Mutating an antibody Fv against a Chloropicon LYR domain protein

The target was the Complex 1 LYR protein domain-containing protein from Chloropicon.

Target sequence, possibly a single domain of the protein: MASSTQVGHLFRQYMRAAQKFPDVNVREFLKRRGREEFRKHANETDGTKLKKIITEGEKSIAMIERTSLVYGIYAPKHPSVLMK

Starting Fv, with heavy chain (HC) and light chain (LC) each numbered sequentially: VH: QVQLVQSGGEVKKPGASVKVSCKASGYTSNTDLVSWVRQAPGQGLEWMGWIFDPLGITNYEQKFQGRVTMTTDTSTGTAYMELRSLTSDDTAVYYCARHLSYYEGGGAVNAMGVWGQGTTVTVSS VL: DIQLTQSPDSLAVSLGERATINCKSSQSLFDSQDQRNLLAWYQQKPGQPPKLLIYWASTRESGVPDRFSGSGSGTDFTLTISSLQAEDVAVYYCQQYASSFYTFGGGTKVDIK

Here is the predicted structure of the unmutated complex.
């Protein structure tokens, strides 16, 4: 099952996804949450808990990446620009 | 043109809860970042937190952790802020504010560009 | 948390004269990814919600008169009203959005002398 090496890899994946988020407010929040969550689980050794951490982390990464793409495409340059 | 219309003022007793609504008119979006900011009488502005519905996340200032819940109803374009265990220190005008979101030259604009009219909450015994 | 200190607390300026408001941050507000200083200025008139004037430290929001300008970088920022008008009587707030927890300055009240 999952190991501390896999959790470290997940953390790096997560941080890359968070750093790409277009909105600075959300980006900085995601980075802070990521650091807090990975510190909380740094010494976890229980295989069932590690599997859950990996699964939830992968879901979070996918959601961030999907939302980042949609948000970046449809956000107007100025609140009214795309509607003109 | 987007406008934010908030629910009416309320008078509450200590220990009660209040739930303030903030409805976008003219344009509805599930991708908006909405902050709540309050202002006690004669005082400055105090940021309480924000909600970002597309990721289902909230970010509360630590002072309000455990007492505040921010939600949205995407079917109506309405944001809500509920503050529990009220004291007289919570007497204030409560504003919702929508953040500007756009991209130009590799940067996003994230300042609070559209504000509701404010909701006065008075907490007295 | 990032602390913002505004000065002065209040000032009185004759019509048509320059008003200068300072905002000092406890940490740099420069975002290297976007190459912007993440500071905003708001105007609040009595009984009204705040109104956004300036974002990215120096960019005027649409519809804001040219007499309002923002400058500064890093930790030191200034809002200037080049020729004060009667309608500019208000309280002005700086606000940082560089960290995940936002803070406002304490406000500067501008009156007509």
């Amino acid at each position: 099952m999952a190991s501390s090496t896999q959790v470290g890899h997940l953390f790096r994946q997560y941080m890359r996804a968070a750093q790409k988020f277009p909105d600075v407010n959300v980006r900085e929040f995601l980075k802070r949450r990521g650091r807090e969550e990975f510190r909380k689980h740094a010494n976890e050794t229980d295989g069932t808990k590690l599997k859950k951490i990996i699964t939830e982390g992968e879901k979070s990464i996918a959601m961030i990446e999907r939302t980042s793409l949609v948000y970046g495409i449809y956000a107007p340059k100025h609140p009214s620009v795309l509607m003109k | 043109q987007v406008q934010l219309v908030q629910s009416g003022g309320e008078v509450k007793k200590p220990g009660a809860s209040v739930k303030v609504s903030c409805k976008a008119s003219g344009y509805t979006s599930n991708t908006d970042l909405v902050s709540w900011v309050r202002q006690a009488p004669g005082q400055g502005l105090e940021w309480m937190g924000w909600i970002f519905d597309p990721l289902g996340i909230t970010n509360y200032e630590q002072k309000f952790q455990g007492r505040v819940t921010m939600t949205t109803d995407t079917s109506t374009g309405t944001a809500y802020m509920e503050l529990r265990s009220l004291t007289s220190d919570d007497t204030a005008v409560y504003y919702c504010a929508r953040h500007l979101s756009y991209y130009e030259g590799g940067g996003a604009v994230n300042a609070m560009g559209v504000w509701g009219q404010g909701t006065t909450v008075t907490v007295s015994s | 948390d990032i602390q913002l200190t505004q000065s002065p607390d209040s000032l009185a300026v004759s019509l048509g004269e320059r008003a200068t408001i300072n905002c000092k941050s406890s940490q740099s507000l420069f975002d290297s990814q976007d190459q912007r200083n993440l500071l905003a200025w708001y105007q609040q008139k009595p009984g009204q919600p705040p109104k956004l004037l300036i974002y990215w430290a120096s960019t005027r929001e649409s519809g804001v008169p040219d007499r309002f300008s923002g400058s500064g970088s890093g930790t030191d920022f200034t809002l200037t009203i080049s020729s004060l008008q009667a309608e500019d009587v208000a309280v002005y707030y700086c606000q940082q959005y560089a960290s995940s927890f936002y803070t406002f300055g304490g406000g500067t009240k501008v009156d007509i002398k």

All structures and outcomes here were predicted by a model rather than measured, so real binding may differ.

1. The first mutant was LC S99T + S100D, in CDR-L3. LC Ser99 had no stable target contact, while LC Ser100 lay against target Phe29 and hydrogen-bonded to target Arg32. The pair was computed to be favorable and became the parent. LC Asp100 kept the phenylalanine contact and formed a salt bridge with the arginine, while LC Thr99 found no steady partner. Charge pairing is the likely explanation, although the mutations were not tested separately.

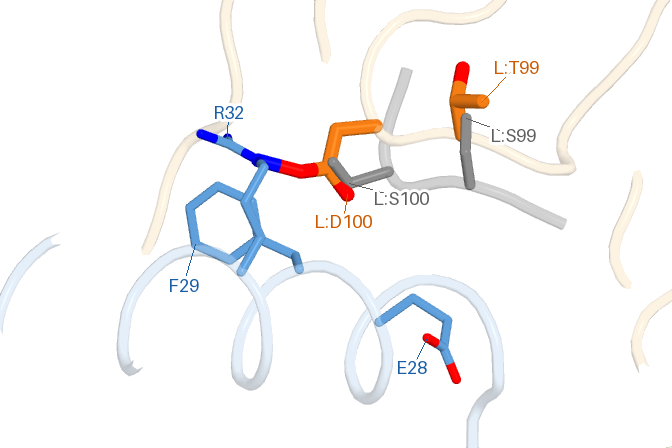
LC S99T + S100D, with old side chains in gray, new ones in orange, and target Glu28, Phe29 and Arg32 in blue. These views use one predicted model apiece and draw its polar contacts as dashes; the text counts only contacts that most of the models share.

2. LC D34W + D100Y replaced aspartates that formed salt bridges, LC Asp34 in CDR-L1 with target Arg27 and LC Asp100 with target Arg32. Computed binding went down. Each aromatic ring rested against the corresponding arginine, but the salt bridges were gone, and a new one between HC Glu104 and target Lys77 did not compensate. At least one of these arginines seems to prefer an acidic partner to a ring.

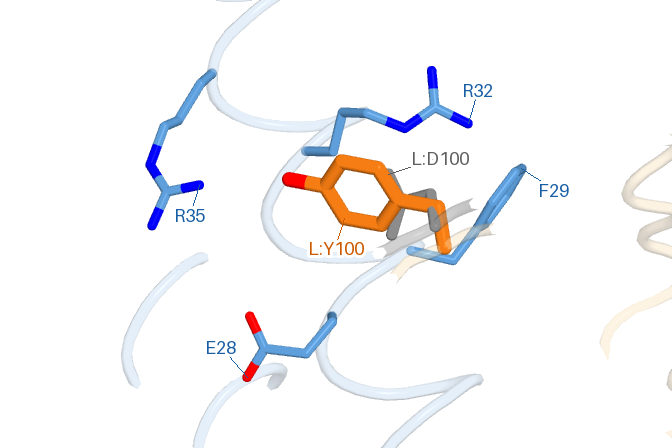
LC D100Y with target Glu28, Phe29, Arg32 and Arg35.

3. HC F52I + LC D34E changed a CDR-H2 ring that touched target Phe21, Val26 and Tyr71, and lengthened the acid paired with target Arg27. The mutant badly underperformed the parent in silico. The model could not place it reliably on the target, leaving no new contacts to interpret. Isoleucine is hydrophobic too, but its branched shape may be a poor substitute for a flat ring among aromatic neighbors.

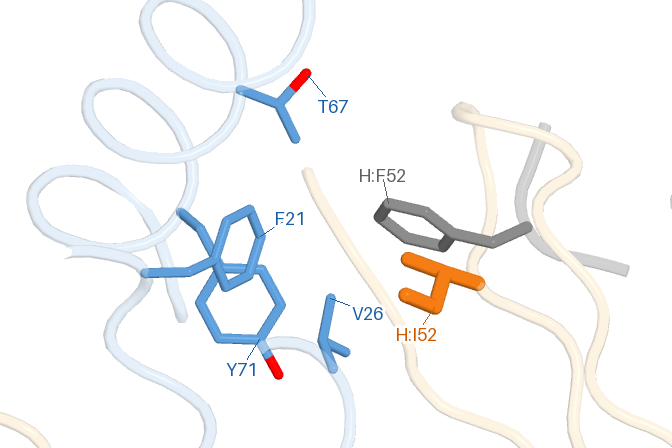
HC F52I with target Phe21, Val26, Thr67 and Tyr71.

4. LC D34E was then tried alone, again changing the aspartate paired with target Arg27. Computed binding was about the same, and the parent stayed. Glutamate preserved the salt bridge, and contacts appeared elsewhere with target His78 and Pro79. Since the longer acid was tolerated, HC F52I was probably responsible for the previous large drop.

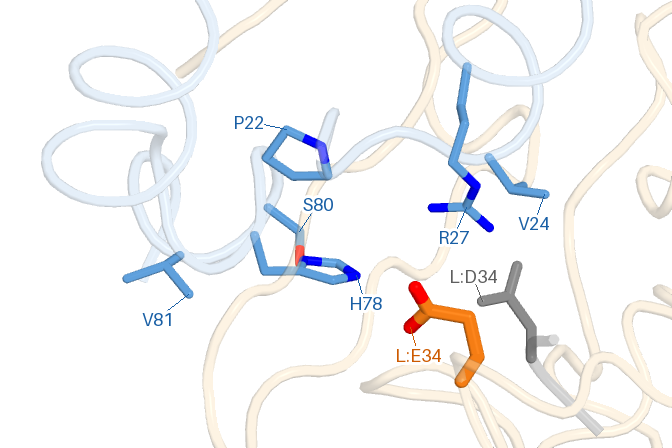
LC D34E with target residues including Pro22, Val24, Arg27 and His78.

5. HC Y102M + LC R36T altered a CDR-H3 tyrosine lying against target Lys77, His78 and Pro79, and a CDR-L1 arginine with no consistent target contact. The pair was roughly neutral in silico and was not kept. The Fv shifted, with HC Met102 touching target Val24 and making a backbone-to-backbone hydrogen bond to it. CDR-L1 lost its bonds to target Arg27 and Gln19, which new HC contacts may have offset.

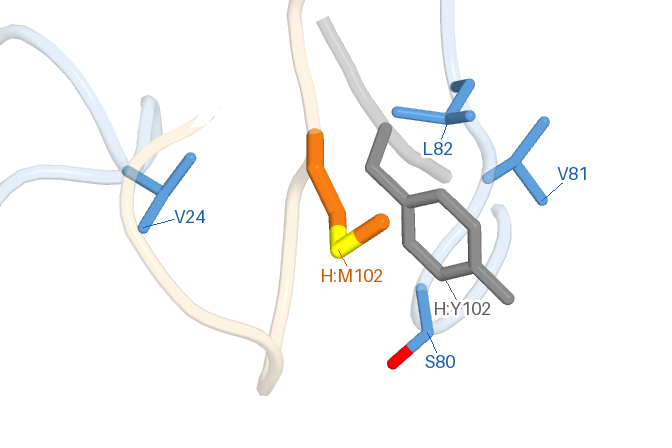
HC Y102M with target Val24, Ser80, Val81 and Leu82, the parent overlaid on the new pose.

6. LC D100W replaced the aspartate that touched target Phe29 and paired with target Arg32. This mutation was expected to hurt, and the model found no convincing arrangement for the complex. Tryptophan removes the negative charge and adds considerable bulk, either of which could be unwelcome where small, polar serine and aspartate had both bonded to the arginine.

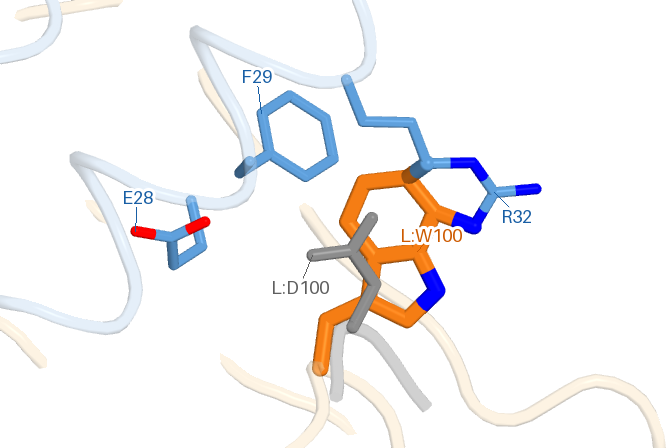
LC D100W with target Glu28, Phe29 and Arg32.

7. HC N59L changed a CDR-H2 asparagine resting on target Phe29. Computed binding hardly moved, so the parent was retained. Leucine touched the same ring, suggesting that a more hydrophobic side chain of similar size had little to add here.

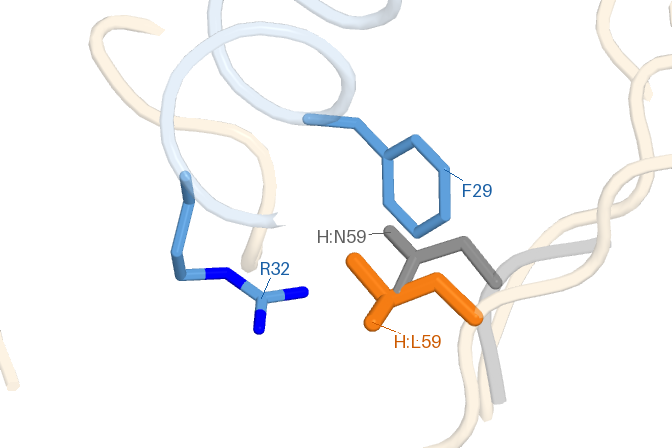
HC N59L with target Phe29 and Arg32.

8. HC I57D put an acid in place of a CDR-H2 isoleucine that also leaned on target Phe29. It was computed to be unfavorable. The Fv adopted a different pose, in which HC Asp57 formed a salt bridge with target Arg33 and no longer touched the phenylalanine. The new ion pair apparently could not repay the loss of hydrophobic contact and of the original fit.

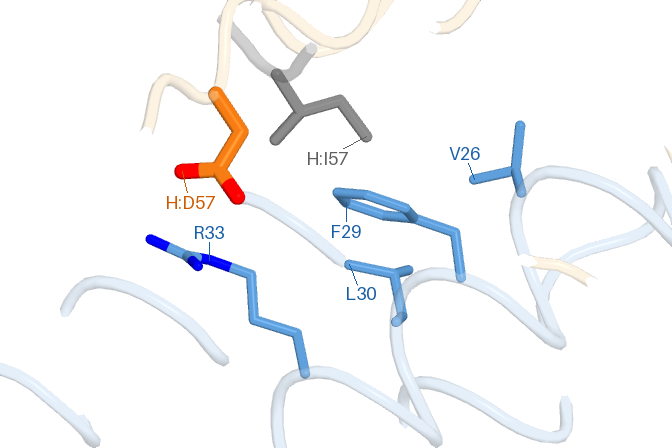
HC I57D with target Val26, Phe29, Leu30 and Arg33.

9. HC L55N + Y103R changed a CDR-H2 leucine nestled among target Phe21, Leu30, Met63 and Thr67, and a CDR-H3 tyrosine against target Ala75 and Pro76. Computed binding fell sharply, and no trustworthy pose emerged. Burying an amide in a largely nonpolar patch could be costly, as could adding a positive charge near target Lys77, but the two effects could not be separated.

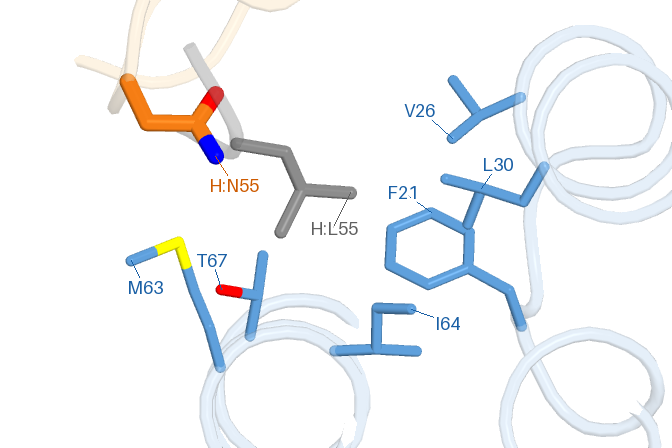
HC L55N overlaid on the parent's pose, with target residues including Phe21, Leu30, Met63 and Thr67.

10. LC Y102N shortened a CDR-L3 tyrosine that both pressed against and hydrogen-bonded to target Asn25. The mutant outperformed the parent in silico by a wide margin and replaced it. LC Asn102 kept a hydrogen bond to the same residue. In CDR-H3, HC Ser101 gained a backbone hydrogen bond to target Tyr71 and HC Ala108 settled against that ring, while HC Phe52 lost touch with it and HC Leu55 with target Phe21. The smaller polar side chain may have let the loops seat better.

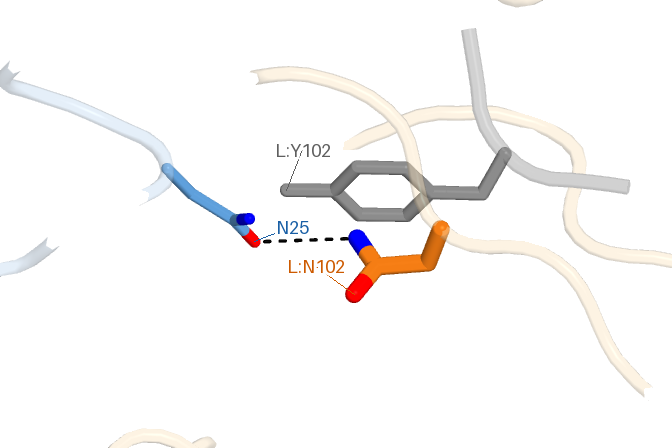
LC Y102N with target Asn25.

11. LC Y97R, made on the new parent, replaced a CDR-L3 tyrosine that only grazed target Val24 and Asn25. Computed binding was essentially unchanged, and the mutation was dropped. Arginine stayed just as peripheral. The new CDR-H3 contacts with target Tyr71 disappeared, as did a hydrogen bond from HC Asn110 to target Asp23, while HC Val109 and LC Tyr55 reached target His78. The lost contacts were apparently either dispensable or replaceable.

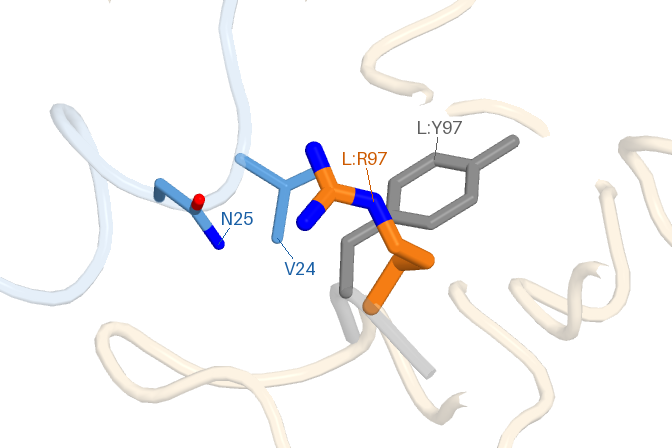
LC Y97R with target Val24 and Asn25.

12. HC T31N exchanged a CDR-H1 threonine that sat against target Tyr71. The mutant performed about like the parent in silico and was not adopted. Asparagine made the same contact, so either small polar residue seemed adequate.

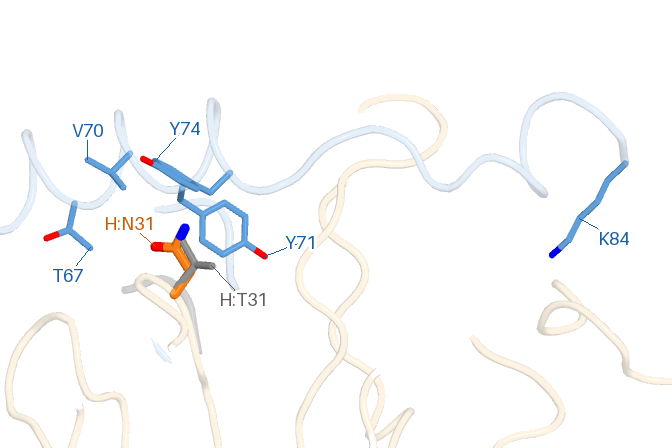
HC T31N with target residues including Thr67, Val70, Tyr71 and Tyr74.

13. LC F101Y added a hydroxyl to a CDR-L3 ring in only glancing contact with target Asn25 and Arg32. It was expected neither to help nor to hurt, and the parent stood. Tyrosine remained at the margin, where its hydroxyl presumably had little to do. The backbone hydrogen bond from HC Ser101 to target Tyr71 again vanished without evident cost.

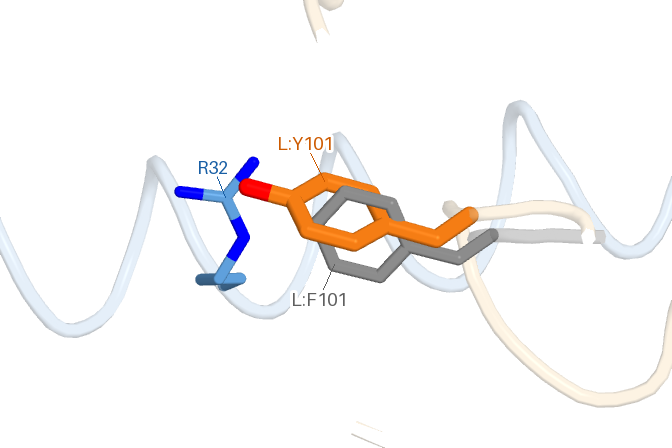
LC F101Y with target Arg32.

14. LC D100P replaced the aspartate that, in this parent, lay against target Glu28 and Phe29 and paired with target Arg32. It was computed to be strongly unfavorable. Proline kept the packing but lost the salt bridge. Elsewhere, hydrogen bonds to target Asn25 appeared, while HC Trp50 lost contact with target Val26 and HC Tyr103 with target Pro22. The missing charge fits the tyrosine and tryptophan results at this position, and proline's constrained backbone may have added to the penalty.

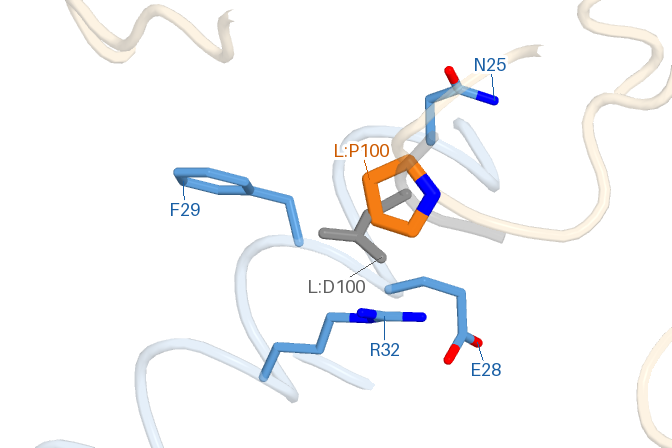
LC D100P with target Asn25, Glu28, Phe29 and Arg32.

15. HC S29Q lengthened a CDR-H1 serine that had no lasting contact with the target. Computed binding stayed level, and the mutation was not carried forward. Glutamine found no steady partner either, probably because this position lies outside the contact surface.

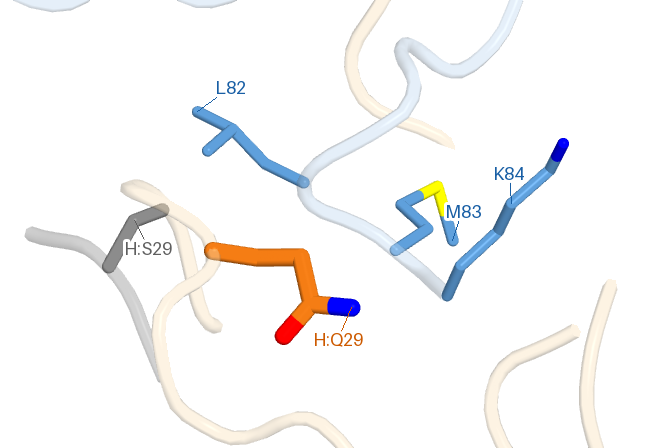
HC S29Q with target Leu82, Met83 and Lys84.

16. HC N59L was tried again, in a parent where the asparagine hydrogen-bonded to target Arg32 as well as touching target Phe29. It was again neutral in silico and left out. Leucine kept the ring contact and gave up the hydrogen bond. That bond seems to have contributed little, perhaps because LC Asp100 already engaged the arginine.

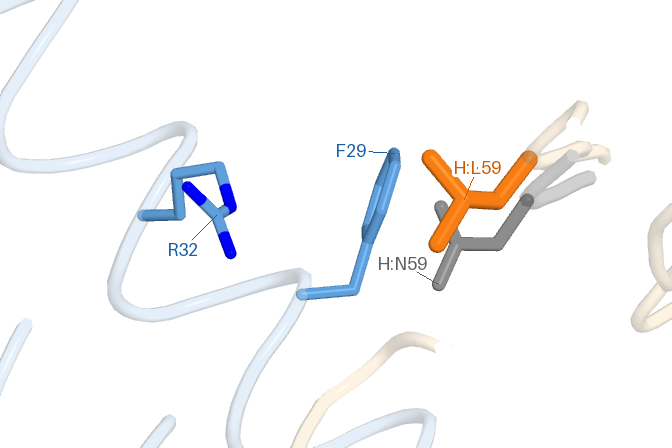
HC N59L beside target Phe29 and Arg32.

17. HC N110L changed a CDR-H3 asparagine that touched and hydrogen-bonded to target Asp23. Computed binding went down steeply. The pose shifted, HC Leu110 merely brushed target Arg32, and contacts were lost between HC Phe52 and target Thr67 and between HC Ser101 and target Tyr71. The LC Y97R mutant had lost the same bond to target Asp23 without penalty, so the likelier problem was placing a nonpolar side chain against a charged carboxylate.

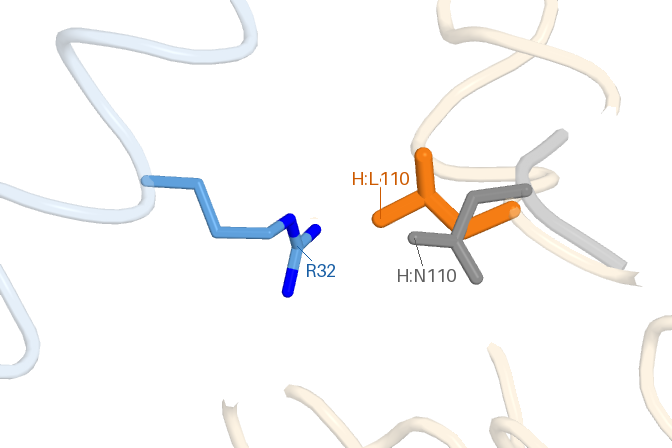
HC N110L with target Arg32, the parent overlaid on the new pose.

18. HC T31L + LC N102L put leucines in place of the threonine against target Tyr71 and the asparagine bonded to target Asn25. The pair was expected to hurt severely, and the model could not settle on a pose. Both tyrosine and asparagine at LC position 102 had made a hydrogen bond that a leucine side chain cannot, which casts suspicion there. However, HC T31L was never tested alone and may have contributed.

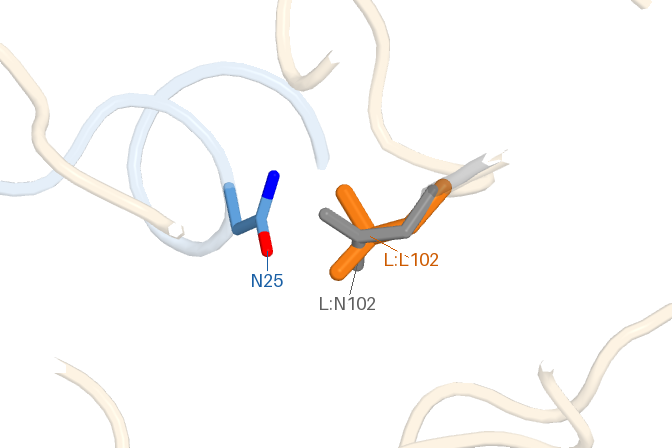
LC N102L overlaid on the parent's pose, with target Asn25.

The best design overall was mutant 10, carrying LC S99T + S100D + Y102N with an unchanged HC. It far outperformed the starting Fv in silico, although its interface was predicted with only moderate confidence.

Final sequence: VH: QVQLVQSGGEVKKPGASVKVSCKASGYTSNTDLVSWVRQAPGQGLEWMGWIFDPLGITNYEQKFQGRVTMTTDTSTGTAYMELRSLTSDDTAVYYCARHLSYYEGGGAVNAMGVWGQGTTVTVSS VL: DIQLTQSPDSLAVSLGERATINCKSSQSLFDSQDQRNLLAWYQQKPGQPPKLLIYWASTRESGVPDRFSGSGSGTDFTLTISSLQAEDVAVYYCQQYATDFNTFGGGTKVDIK

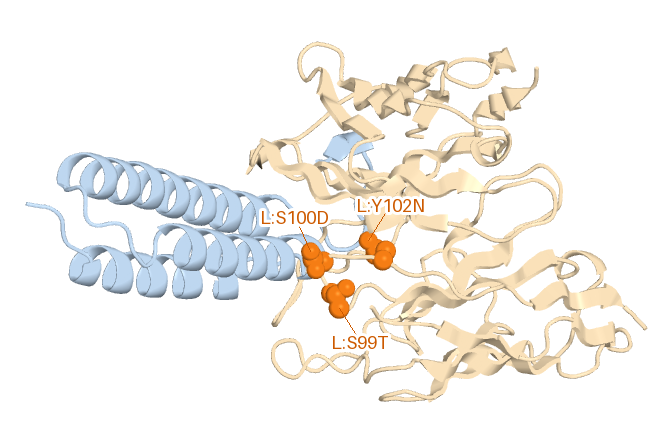
The final complex, with the target in pale blue, the Fv in pale orange and side chains that differ from the start as orange spheres.

For this target, the predictions favor compact polar side chains in CDR-L3: aspartate at LC 100 to pair with target Arg32, and asparagine at LC 102 to hydrogen-bond with target Asn25. The latter was the only mutation to raise computed binding on its own. LC Thr99 made a backbone hydrogen bond to target Asn25 in the final model, but the value of its side chain is unknown. A polar partner for target Asp23, as HC Asn110 provides, is also favored. LC Asp31 and Asp34 complement target Arg27, with glutamate serving equally at LC 34, although one shifted pose managed without those salt bridges.

The predictions also favor keeping CDR-H2 hydrophobic over the patch around target Phe21, Val26, Phe29, Leu30 and Met63. That means an aromatic ring at HC 52, an aliphatic residue at HC 57 and probably HC 55, and presumably the untested HC Trp50. CDR-H3 covers target Pro22, Tyr71, Lys77 and His78, though several of its contacts came and went with little effect. The single substitutions HC S29Q, T31N and N59L and LC Y97R and F101Y made no clear difference. The changes to avoid are bulky rings or proline at LC 100, charged or polar replacements within the hydrophobic patch, and leucine opposite target Asp23 or, less certainly, target Asn25.